# Side-chain substitutions in a nanobody against a bacterial methyltransferase

The target is a bacterial methylated-DNA--[protein]-cysteine S-methyltransferase.

Target sequence: MEQTGKRAAHGPEEFYEEVYSIVRQIPPGKVLTYGAIARMMGRPRHARLVGRALWGTPSGRGIPCHRVVNSRGGTAPGWDGQRNLLENEGVPFHRNGRVVLERCLWQPDGEPPDE

Starting nanobody, numbered sequentially rather than by an antibody scheme: QVQLQESGGGLVQPGGSLRLSCAASGRTSRTLSTSWFRQAPGKEREFVATALWRDGDTFYADSVQGRFTVSRDNAKNTVYLQMNSLKPEDTAVYYCAILILSRSLRALTYWGQGTQVTVSS

Co-folded model of the target and the binder:
Amino acid sequence: MEQTGKRAAHGPEEFYEEVYSIVRQIPPGKVLTYGAIARMMGRPRHARLVGRALWGTPSGRGIPCHRVVNSRGGTAPGWDGQRNLLENEGVPFHRNGRVVLERCLWQPDGEPPDE
Amino acid sequence: QVQLQESGGGLVQPGGSLRLSCAASGRTSRTLSTSWFRQAPGKEREFVATALWRDGDTFYADSVQGRFTVSRDNAKNTVYLQMNSLKPEDTAVYYCAILILSRSLRALTYWGQGTQVTVSS
């Protein structure tokens, strides 16, 4: 549930909260990759650190970590339930178990237009 | 470019209520979310609540679930945090933060200056 220990207020904790704030934006039925999140943060070389932040996410914080996949559409190793969560949202999978990225990558185009 | 104005903090007795406001001005197109964080003396800043612009979804930290409600008024670019059943452990400086998507698809966070909430008899 909670992460154990304390984190420095000025370093990894701010990075983790930025990751969480972006991941919350991903709509149901859509995904992002770790690299895409890192690029949105202006830290394109830190995709692995994005993965660490999401792996340590406490449950119950409304962070849809299941909507983050690797650059090939692969789900997180050791997370057997991730696929079911994505399928319940309508995310399509290839037979090899990878997400069909071209159909569900989230395109963060900004706010919707006025009616 | 974006300015946030927080208000509504103050001193309240345990069990009481306060409503915080966070008014955003400046260039606020492409807002993704507005969030509340808090920081008590000697502690790390912690997440409290968020409201998404996309669909109006809200999320809360476990410690405030059921007691705090976030709402928004898109016409006024204002987000509210209604805090009920306040406890001494809610004492903190409360910050609002706005997440904006830039034209280069960078997610940028702007912070307010904070408003003090003190829960004490």
């Amino acid at each position: 549930m909670e992460q154990t220990g304390k984190r420095a207020a000025h370093g990894p904790e701010e990075f983790y909260e930025e990751v969480y704030s972006i991941v919350r934006q991903i709509p149901p039925g859509k995904v992002l990759t770790y690299g895409a999140i890192a690029r949105m943060m202006g830290r394109p070389r830190h995709a692995r650190l994005v993965g660490r932040a999401l792996w340590g996410t406490p449950s119950g914080r409304g962070i849809p970590c299941h909507r983050v996949v690797n650059s090939r559409g692969g789900t997180a190793p050791g997370w057997d339930g991730q696929r079911n969560l994505l399928e319940n949202e309508g995310v399509p999978f290839h037979r090899n178990g990878r997400v069909v990225l071209e159909r569900c990558l989230w395109q963060p185009d900004g706010e919707p237009p006025d009616e | 470019q974006v300015q946030l104005q927080e208000s509504g903090g103050g001193l309240v007795q345990p069990g009481g209520s306060l409503r915080l406001s966070c008014a955003a001005s400046g260039r606020t197109s492409r807002t993704l979310s507005t969030s509340w964080f808090r920081q008590a003396p000697g502690k790390e800043r912690e997440f409290v609540a968020t409201a998404l612009w996309r669909d109006g979804d809200t999320f809360y930290a476990d410690s405030v679930q059921g007691r705090f409600t976030v709402s928004r008024d898109n016409a006024k670019n204002t987000v509210y945090l209604q805090m009920n059943s306040l406890k001494p452990e809610d004492t903190a400086v409360y910050y609002c933060a706005i997440l904006i998507l830039s034209r280069s698809l960078r997610a940028l966070t702007y912070w307010g200056q904070g408003t003090q909430v003190t829960v004490s008899s």

Every structure and binding outcome here is a computed prediction, with no experimental measurement behind it.

## 1. L52Q and F59N

The first candidate changed two CDR2 residues. Leu52 had rested against the target's Arg24, and Phe59 against its Arg24 and Gly62. By the model, the candidate was much less likely to bind than the starting design, which remained the running best.

No reliable pose emerged. Polar amides may have covered the arginine's hydrocarbon stem poorly, but neither substitution could be blamed individually.

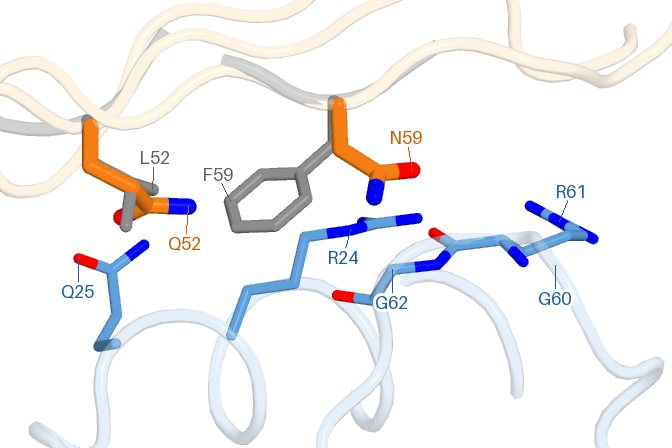
L52Q and F59N laid onto the earlier pose near target Arg24, Arg61 and Gly62, with old side chains gray, new ones orange and target residues blue. Dashes in these pictures mark polar contacts in a single prediction; only those that persist from model to model count as bonds in the text.

## 2. L101F

The binder's Leu101, in CDR3, had packed against Pro108 in a target loop. Phenylalanine there made predicted binding far less likely, and the leucine stayed.

The model could not place this candidate with confidence. A rigid ring may have been too bulky for the site, though no contacts were available to show it.

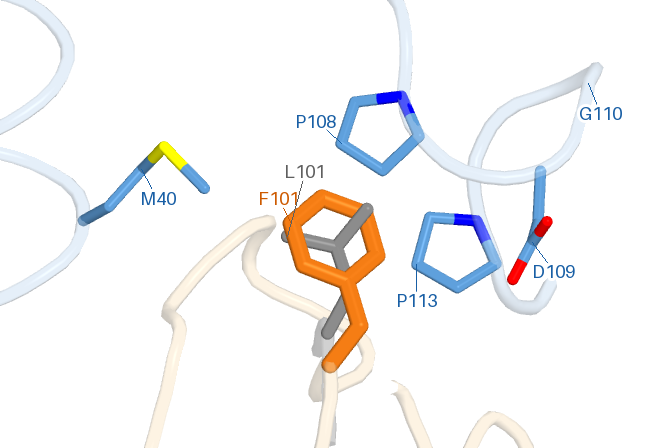
L101F beside target Met40, Pro108 and Asp109.

## 3. S33N

In CDR1, Ser33 had formed a hydrogen bond with Gln25 on a target helix. The asparagine candidate was much less likely to bind, according to the model, and was dropped.

Its position on the target was uncertain. Asparagine can also form hydrogen bonds, but its amide may have had the wrong reach or geometry to replace the small hydroxyl.

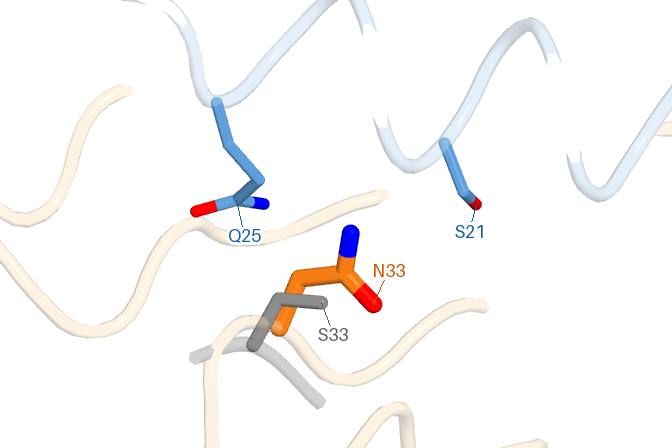
S33N with target Ser21 and Gln25.

## 4. W53F and R106Y

Trp53 in CDR2 had made no consistent contact with the target, while Arg106 in CDR3 had lain against the target's Gly42. With both replaced, the modelled likelihood of binding fell sharply, so the starting design stood.

Without a dependable pose, the cause remained open. The tryptophan could have supported its own loop, or the tyrosine could have fitted badly.

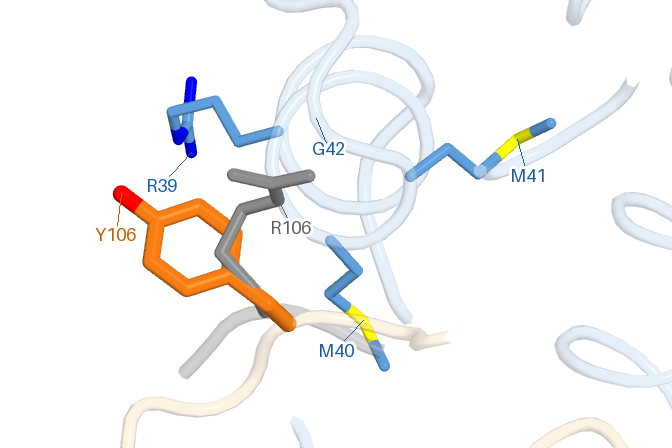
R106Y near target Met40, Met41 and Gly42.

## 5. A107F

Ala107 in CDR3 had touched the target's Ile22 and Met40, with a hydrogen bond joining its backbone to that of Met40. The model judged the phenylalanine candidate more likely to bind, and it became the running best.

Phe107 preserved those contacts and also reached the target's Trp106, plausibly covering more of a hydrophobic patch. The pose shifted as well. The binder's Leu99, Thr109 and Trp111 picked up target Ile22, Glu18 and Glu14, respectively, while its Arg54 let go of Gln25 and Pro27. The gain may therefore have owed as much to repositioning as to the ring itself.

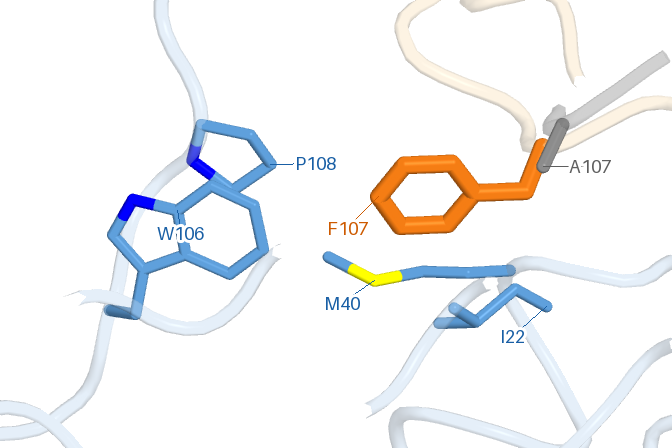
A107F among target Ile22, Met40, Trp106 and Pro108.

## 6. S29H and F107N

Ser29 in CDR1 had only grazed the target's Pro113, whereas Phe107 had sat against its Ile22, Met40 and Trp106. This candidate was predicted to be far less likely to bind, and neither substitution was kept.

No convincing complex was found. A polar amide seems a poor match for that greasy patch, although the histidine may also have contributed.

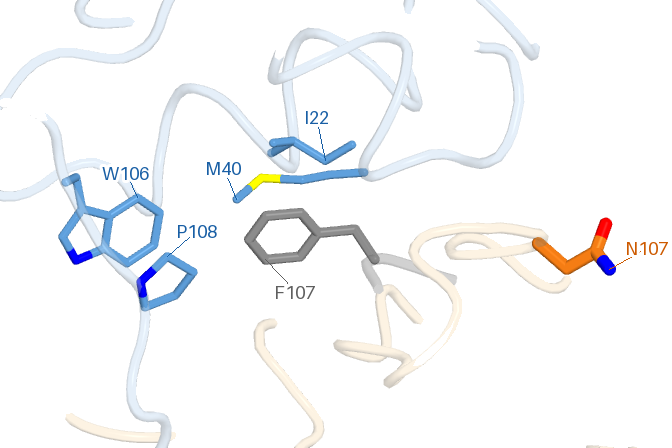
F107N laid onto the earlier pose beside target Ile22, Met40 and Trp106.

## 7. F107L

Next, leucine alone replaced the binder ring that had contacted target Ile22, Met40 and Trp106. Binding became much less likely in the model, and Phe107 stayed.

The pose was again unresolved. Hydrophobicity was apparently not enough in this background, and size alone offered no explanation, since the smaller alanine had supported a pose.

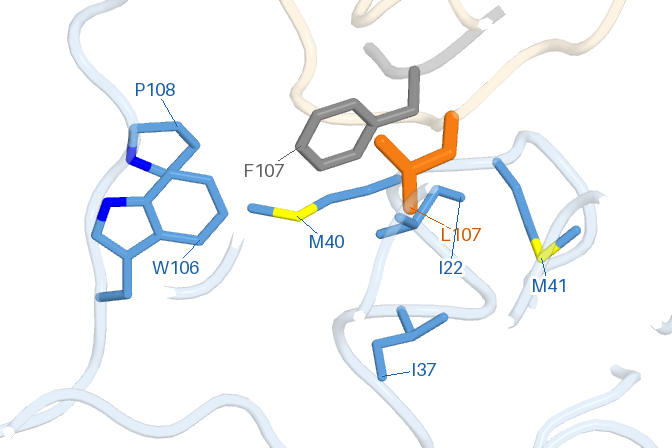
F107L laid onto the earlier pose among target Ile22, Met40, Met41 and Trp106.

## 8. S33E

In the running best, the binder's Ser33 had only brushed the target's Ser21 and Gln25. Glutamate made the nanobody more likely to bind, by the model, and was carried forward alongside Phe107.

Glu33 hydrogen-bonded to both residues, packed against Ser21 and Arg24, and formed a salt bridge with Arg24. Its length and negative charge probably suited this polar stretch of helix, offering a combination that serine and asparagine lacked. Elsewhere, the binder's Arg45 met target Glu14, and Phe107 reached target Pro108.

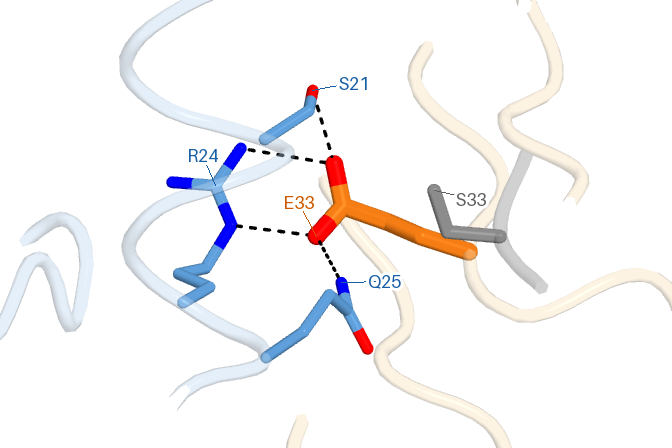
S33E facing target Ser21, Arg24 and Gln25.

## 9. D55T and T109L

Asp55 in CDR2 had no lasting contact with the target, and Thr109 in CDR3 had packed against the target's Glu18. The computed likelihood of binding rose, and both substitutions joined the running best.

Thr55 still made no regular contact, but Leu109 spanned target Glu17 and Glu18, even as the binder's Trp111 lost a hydrogen bond to Glu18. Leucine may have covered the glutamates' carbon stems better. Removing the aspartate's charge could also have mattered, and the two effects were not separated.

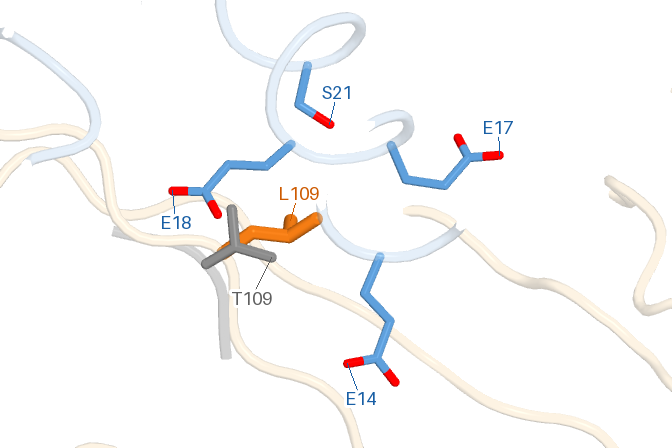
T109L along target Glu14, Glu17, Glu18 and Ser21.

## 10. F107A

This candidate restored alanine where the binder's Phe107 had touched target Ile22, Met40, Trp106 and Pro108. By the model, it was about as likely to bind as the running best, which kept its phenylalanine.

Ala107 retained only the Ile22 packing and the backbone hydrogen bond to Met40. Other contacts appeared, with binder Gln3 against target Thr4, Leu105 against Asp109, and Arg106 against Gly42. The ring had helped earlier, but with Glu33, Thr55 and Leu109 present, the interface seemed less dependent on it.

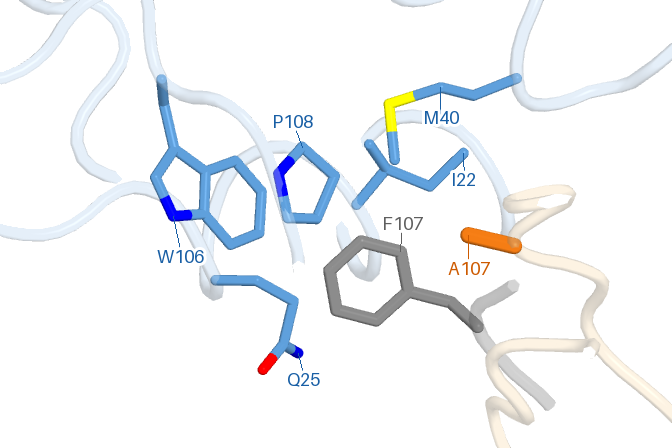
F107A near target Ile22, Met40, Trp106 and Pro108.

## 11. R106T

In the running best, Arg106 of CDR3 had leaned on the target's Met40. Threonine left the predicted chance of binding essentially unchanged and was not adopted.

Thr106 packed against target Met41 instead, and the binder's Tyr110 picked up target Lys6. The arginine had formed no salt bridge, which may explain why its charge was dispensable.

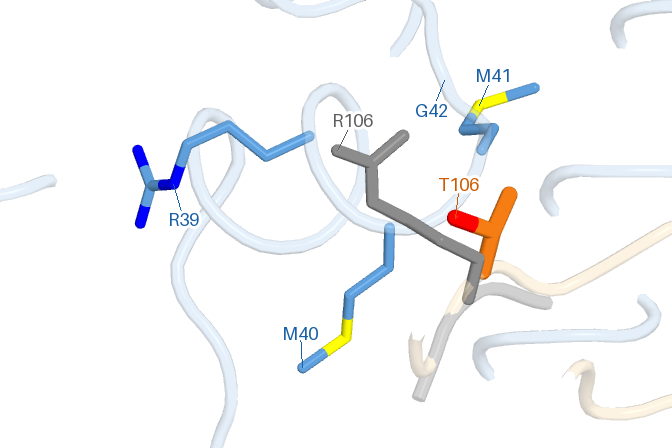
R106T beside target Arg39, Met40, Met41 and Gly42.

## 12. R106V

Valine then took the place of the same binder arginine and its packing on target Met40. The model saw binding as neither more nor less likely, so Arg106 remained.

Like threonine, Val106 settled against target Met41. The two side chains have similar shapes, and their matching outcomes suggested that a hydroxyl made little difference here.

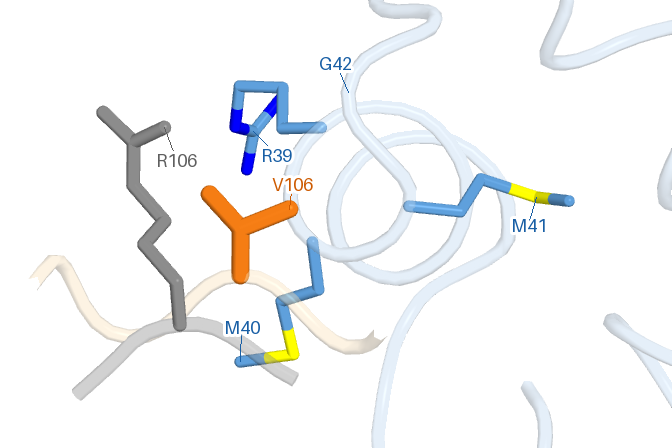
R106V next to target Met40, Met41 and Gly42.

## 13. E33G

The binder's Glu33 had hydrogen-bonded to target Ser21 and Gln25 and paired with the charge of Arg24. With glycine, the candidate was far less likely to bind in the model, and the glutamate was retained.

Gly33 made only glancing contact with Gln25. A backbone hydrogen bond appeared between binder Leu32 and that glutamine, while binder Arg106 and Tyr110 touched target Gly42 and Gly5. These apparently could not replace the lost polar network, and glycine may also have loosened CDR1.

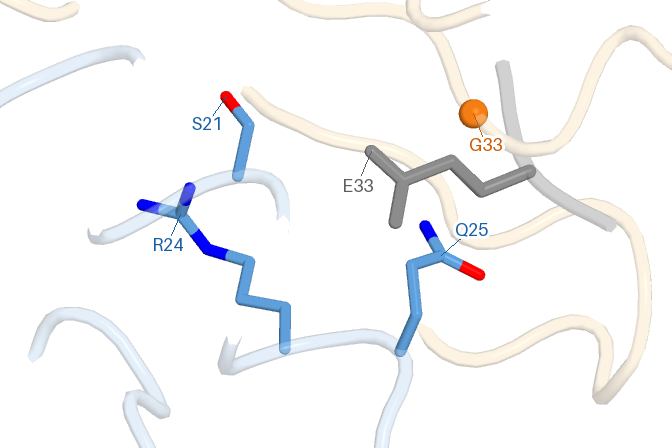
E33G opposite target Ser21, Arg24 and Gln25.

## 14. R106L

Leucine was substituted for the binder's Arg106, which had rested on target Met40. Modelled binding was about as likely as before, and the running best did not change.

Leu106 contacted target Met40 and Gly42, and the binder's Leu109 gained a backbone hydrogen bond to target Glu18. The extra contacts brought no clear benefit, perhaps because position 106 lay at the rim of the hydrophobic patch.

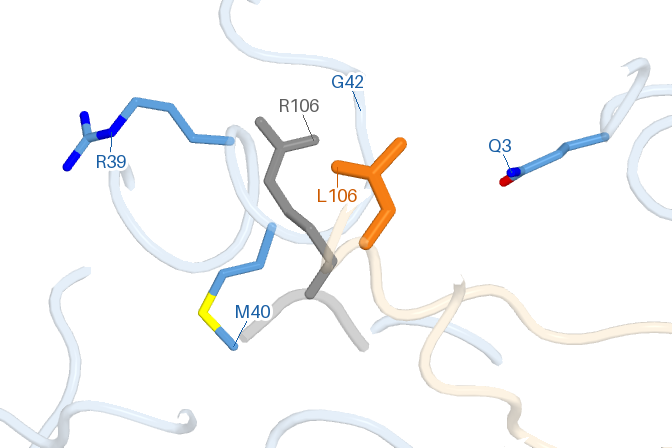
R106L near target Arg39, Met40 and Gly42.

## 15. L52Q and F107L

The binder's Leu52 had packed against target Arg24, and its Phe107 against target Ile22, Met40, Trp106 and Pro108. This candidate came out roughly level with the running best in predicted likelihood of binding, and neither substitution was taken forward.

Gln52 hydrogen-bonded to the target's Gln25 and to the backbone of Arg24. Leu107 kept Ile22, Trp106 and the backbone bond to Met40. The binder's Leu108, Leu109 and Trp111 also gained contacts with target Met41, Glu18 and His10, respectively.

Both substitutions had appeared in candidates that fared very poorly, F107L on its own. The improved background may have tolerated them better, or the glutamine's new bonds may have offset a cost from the leucine.

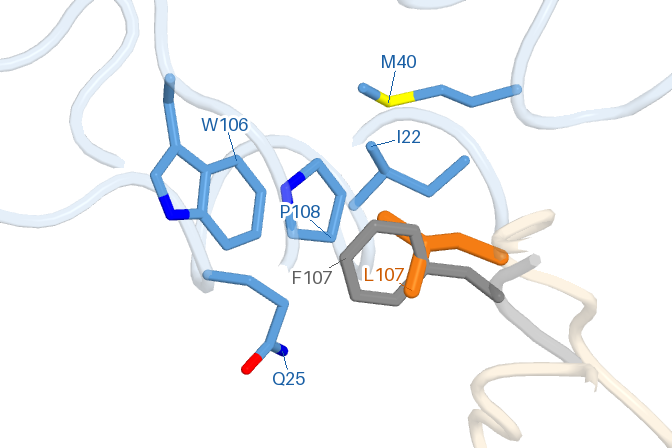
F107L among target Ile22, Met40, Trp106 and Pro108.

## 16. E33N

Asparagine replaced the binder's Glu33, which had engaged target Ser21, Arg24 and Gln25. The model rated this candidate much less likely to bind, and Glu33 stayed.

Asn33 hydrogen-bonded to the side chain and backbone of Ser21, but lost the salt bridge and the bond to Gln25. The pose moved, taking binder Phe59 from target Arg61 and Gly62 to Arg24, and binder Leu99 away from Gln25. Asparagine had now fared badly in two backgrounds, probably being too short, and lacking the charge, to do the glutamate's job.

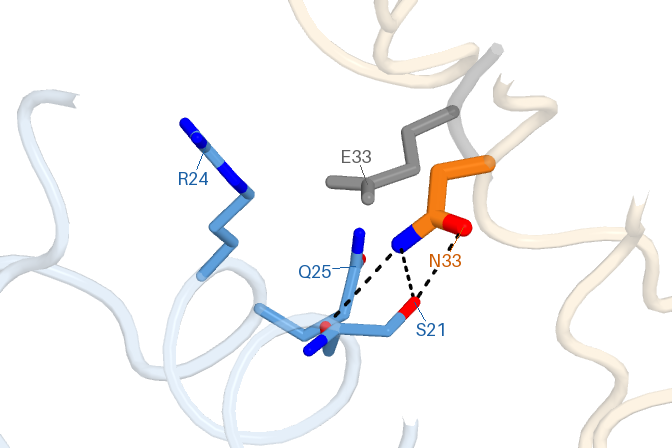
E33N alongside target Ser21, Arg24 and Gln25.

## 17. R106I

Isoleucine replaced the binder's Arg106 at its contact with target Met40. The computed likelihood of binding hardly moved, and the arginine was kept.

Ile106 packed against target Met40 and Gly42, as leucine had. Together with threonine and valine, these results suggested a tolerant position with little to gain from added hydrophobicity.

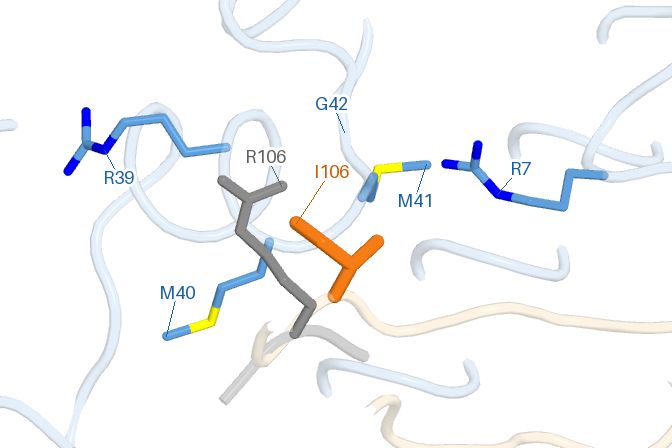
R106I beside target Arg39, Met40, Met41 and Gly42.

## The best design and what the predictions favor

The best design overall was candidate 9, carrying S33E, D55T, A107F and T109L. By the model, it was far more likely to bind than the starting nanobody, and its interface was confidently predicted.

Final sequence: QVQLQESGGGLVQPGGSLRLSCAASGRTSRTLETSWFRQAPGKEREFVATALWRTGDTFYADSVQGRFTVSRDNAKNTVYLQMNSLKPEDTAVYYCAILILSRSLRFLLYWGQGTQVTVSS

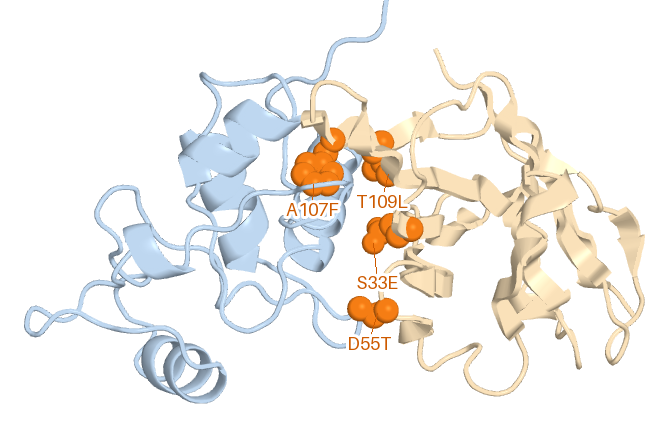
The whole final complex, with the target pale blue, the binder pale orange and side chains that differ from the start shown as orange spheres.

The predictions most clearly favored glutamate at binder position 33, where a long, acidic side chain could engage target Ser21, Arg24 and Gln25 together. Serine did less well, and glycine and asparagine were the residues to avoid.

At the target's hydrophobic patch of Ile22, Met40, Trp106 and Pro108, they favored phenylalanine at binder position 107. Alanine, and leucine paired with Gln52, matched it only after the rest of the interface had improved. The backbone hydrogen bond to Met40 persisted in every resolved pose of these variants. The neighboring binder position 106 accepted arginine, threonine, valine, leucine or isoleucine about equally.

Along the target's acidic stretch of Glu14, Glu17 and Glu18, the favored design placed Leu109, Phe37 and Trp111 against the glutamates and paired Arg45 with Glu14, though Leu109 was only introduced together with Thr55. Binder Leu99, Leu52, Phe47 and Phe59 supplied nonpolar packing farther along the helix and on the Arg61 loop.

The predictions argued against phenylalanine at binder position 101. They also disfavored the pairs L52Q with F59N, W53F with R106Y, and S29H with F107N, each in the one background where it was tried.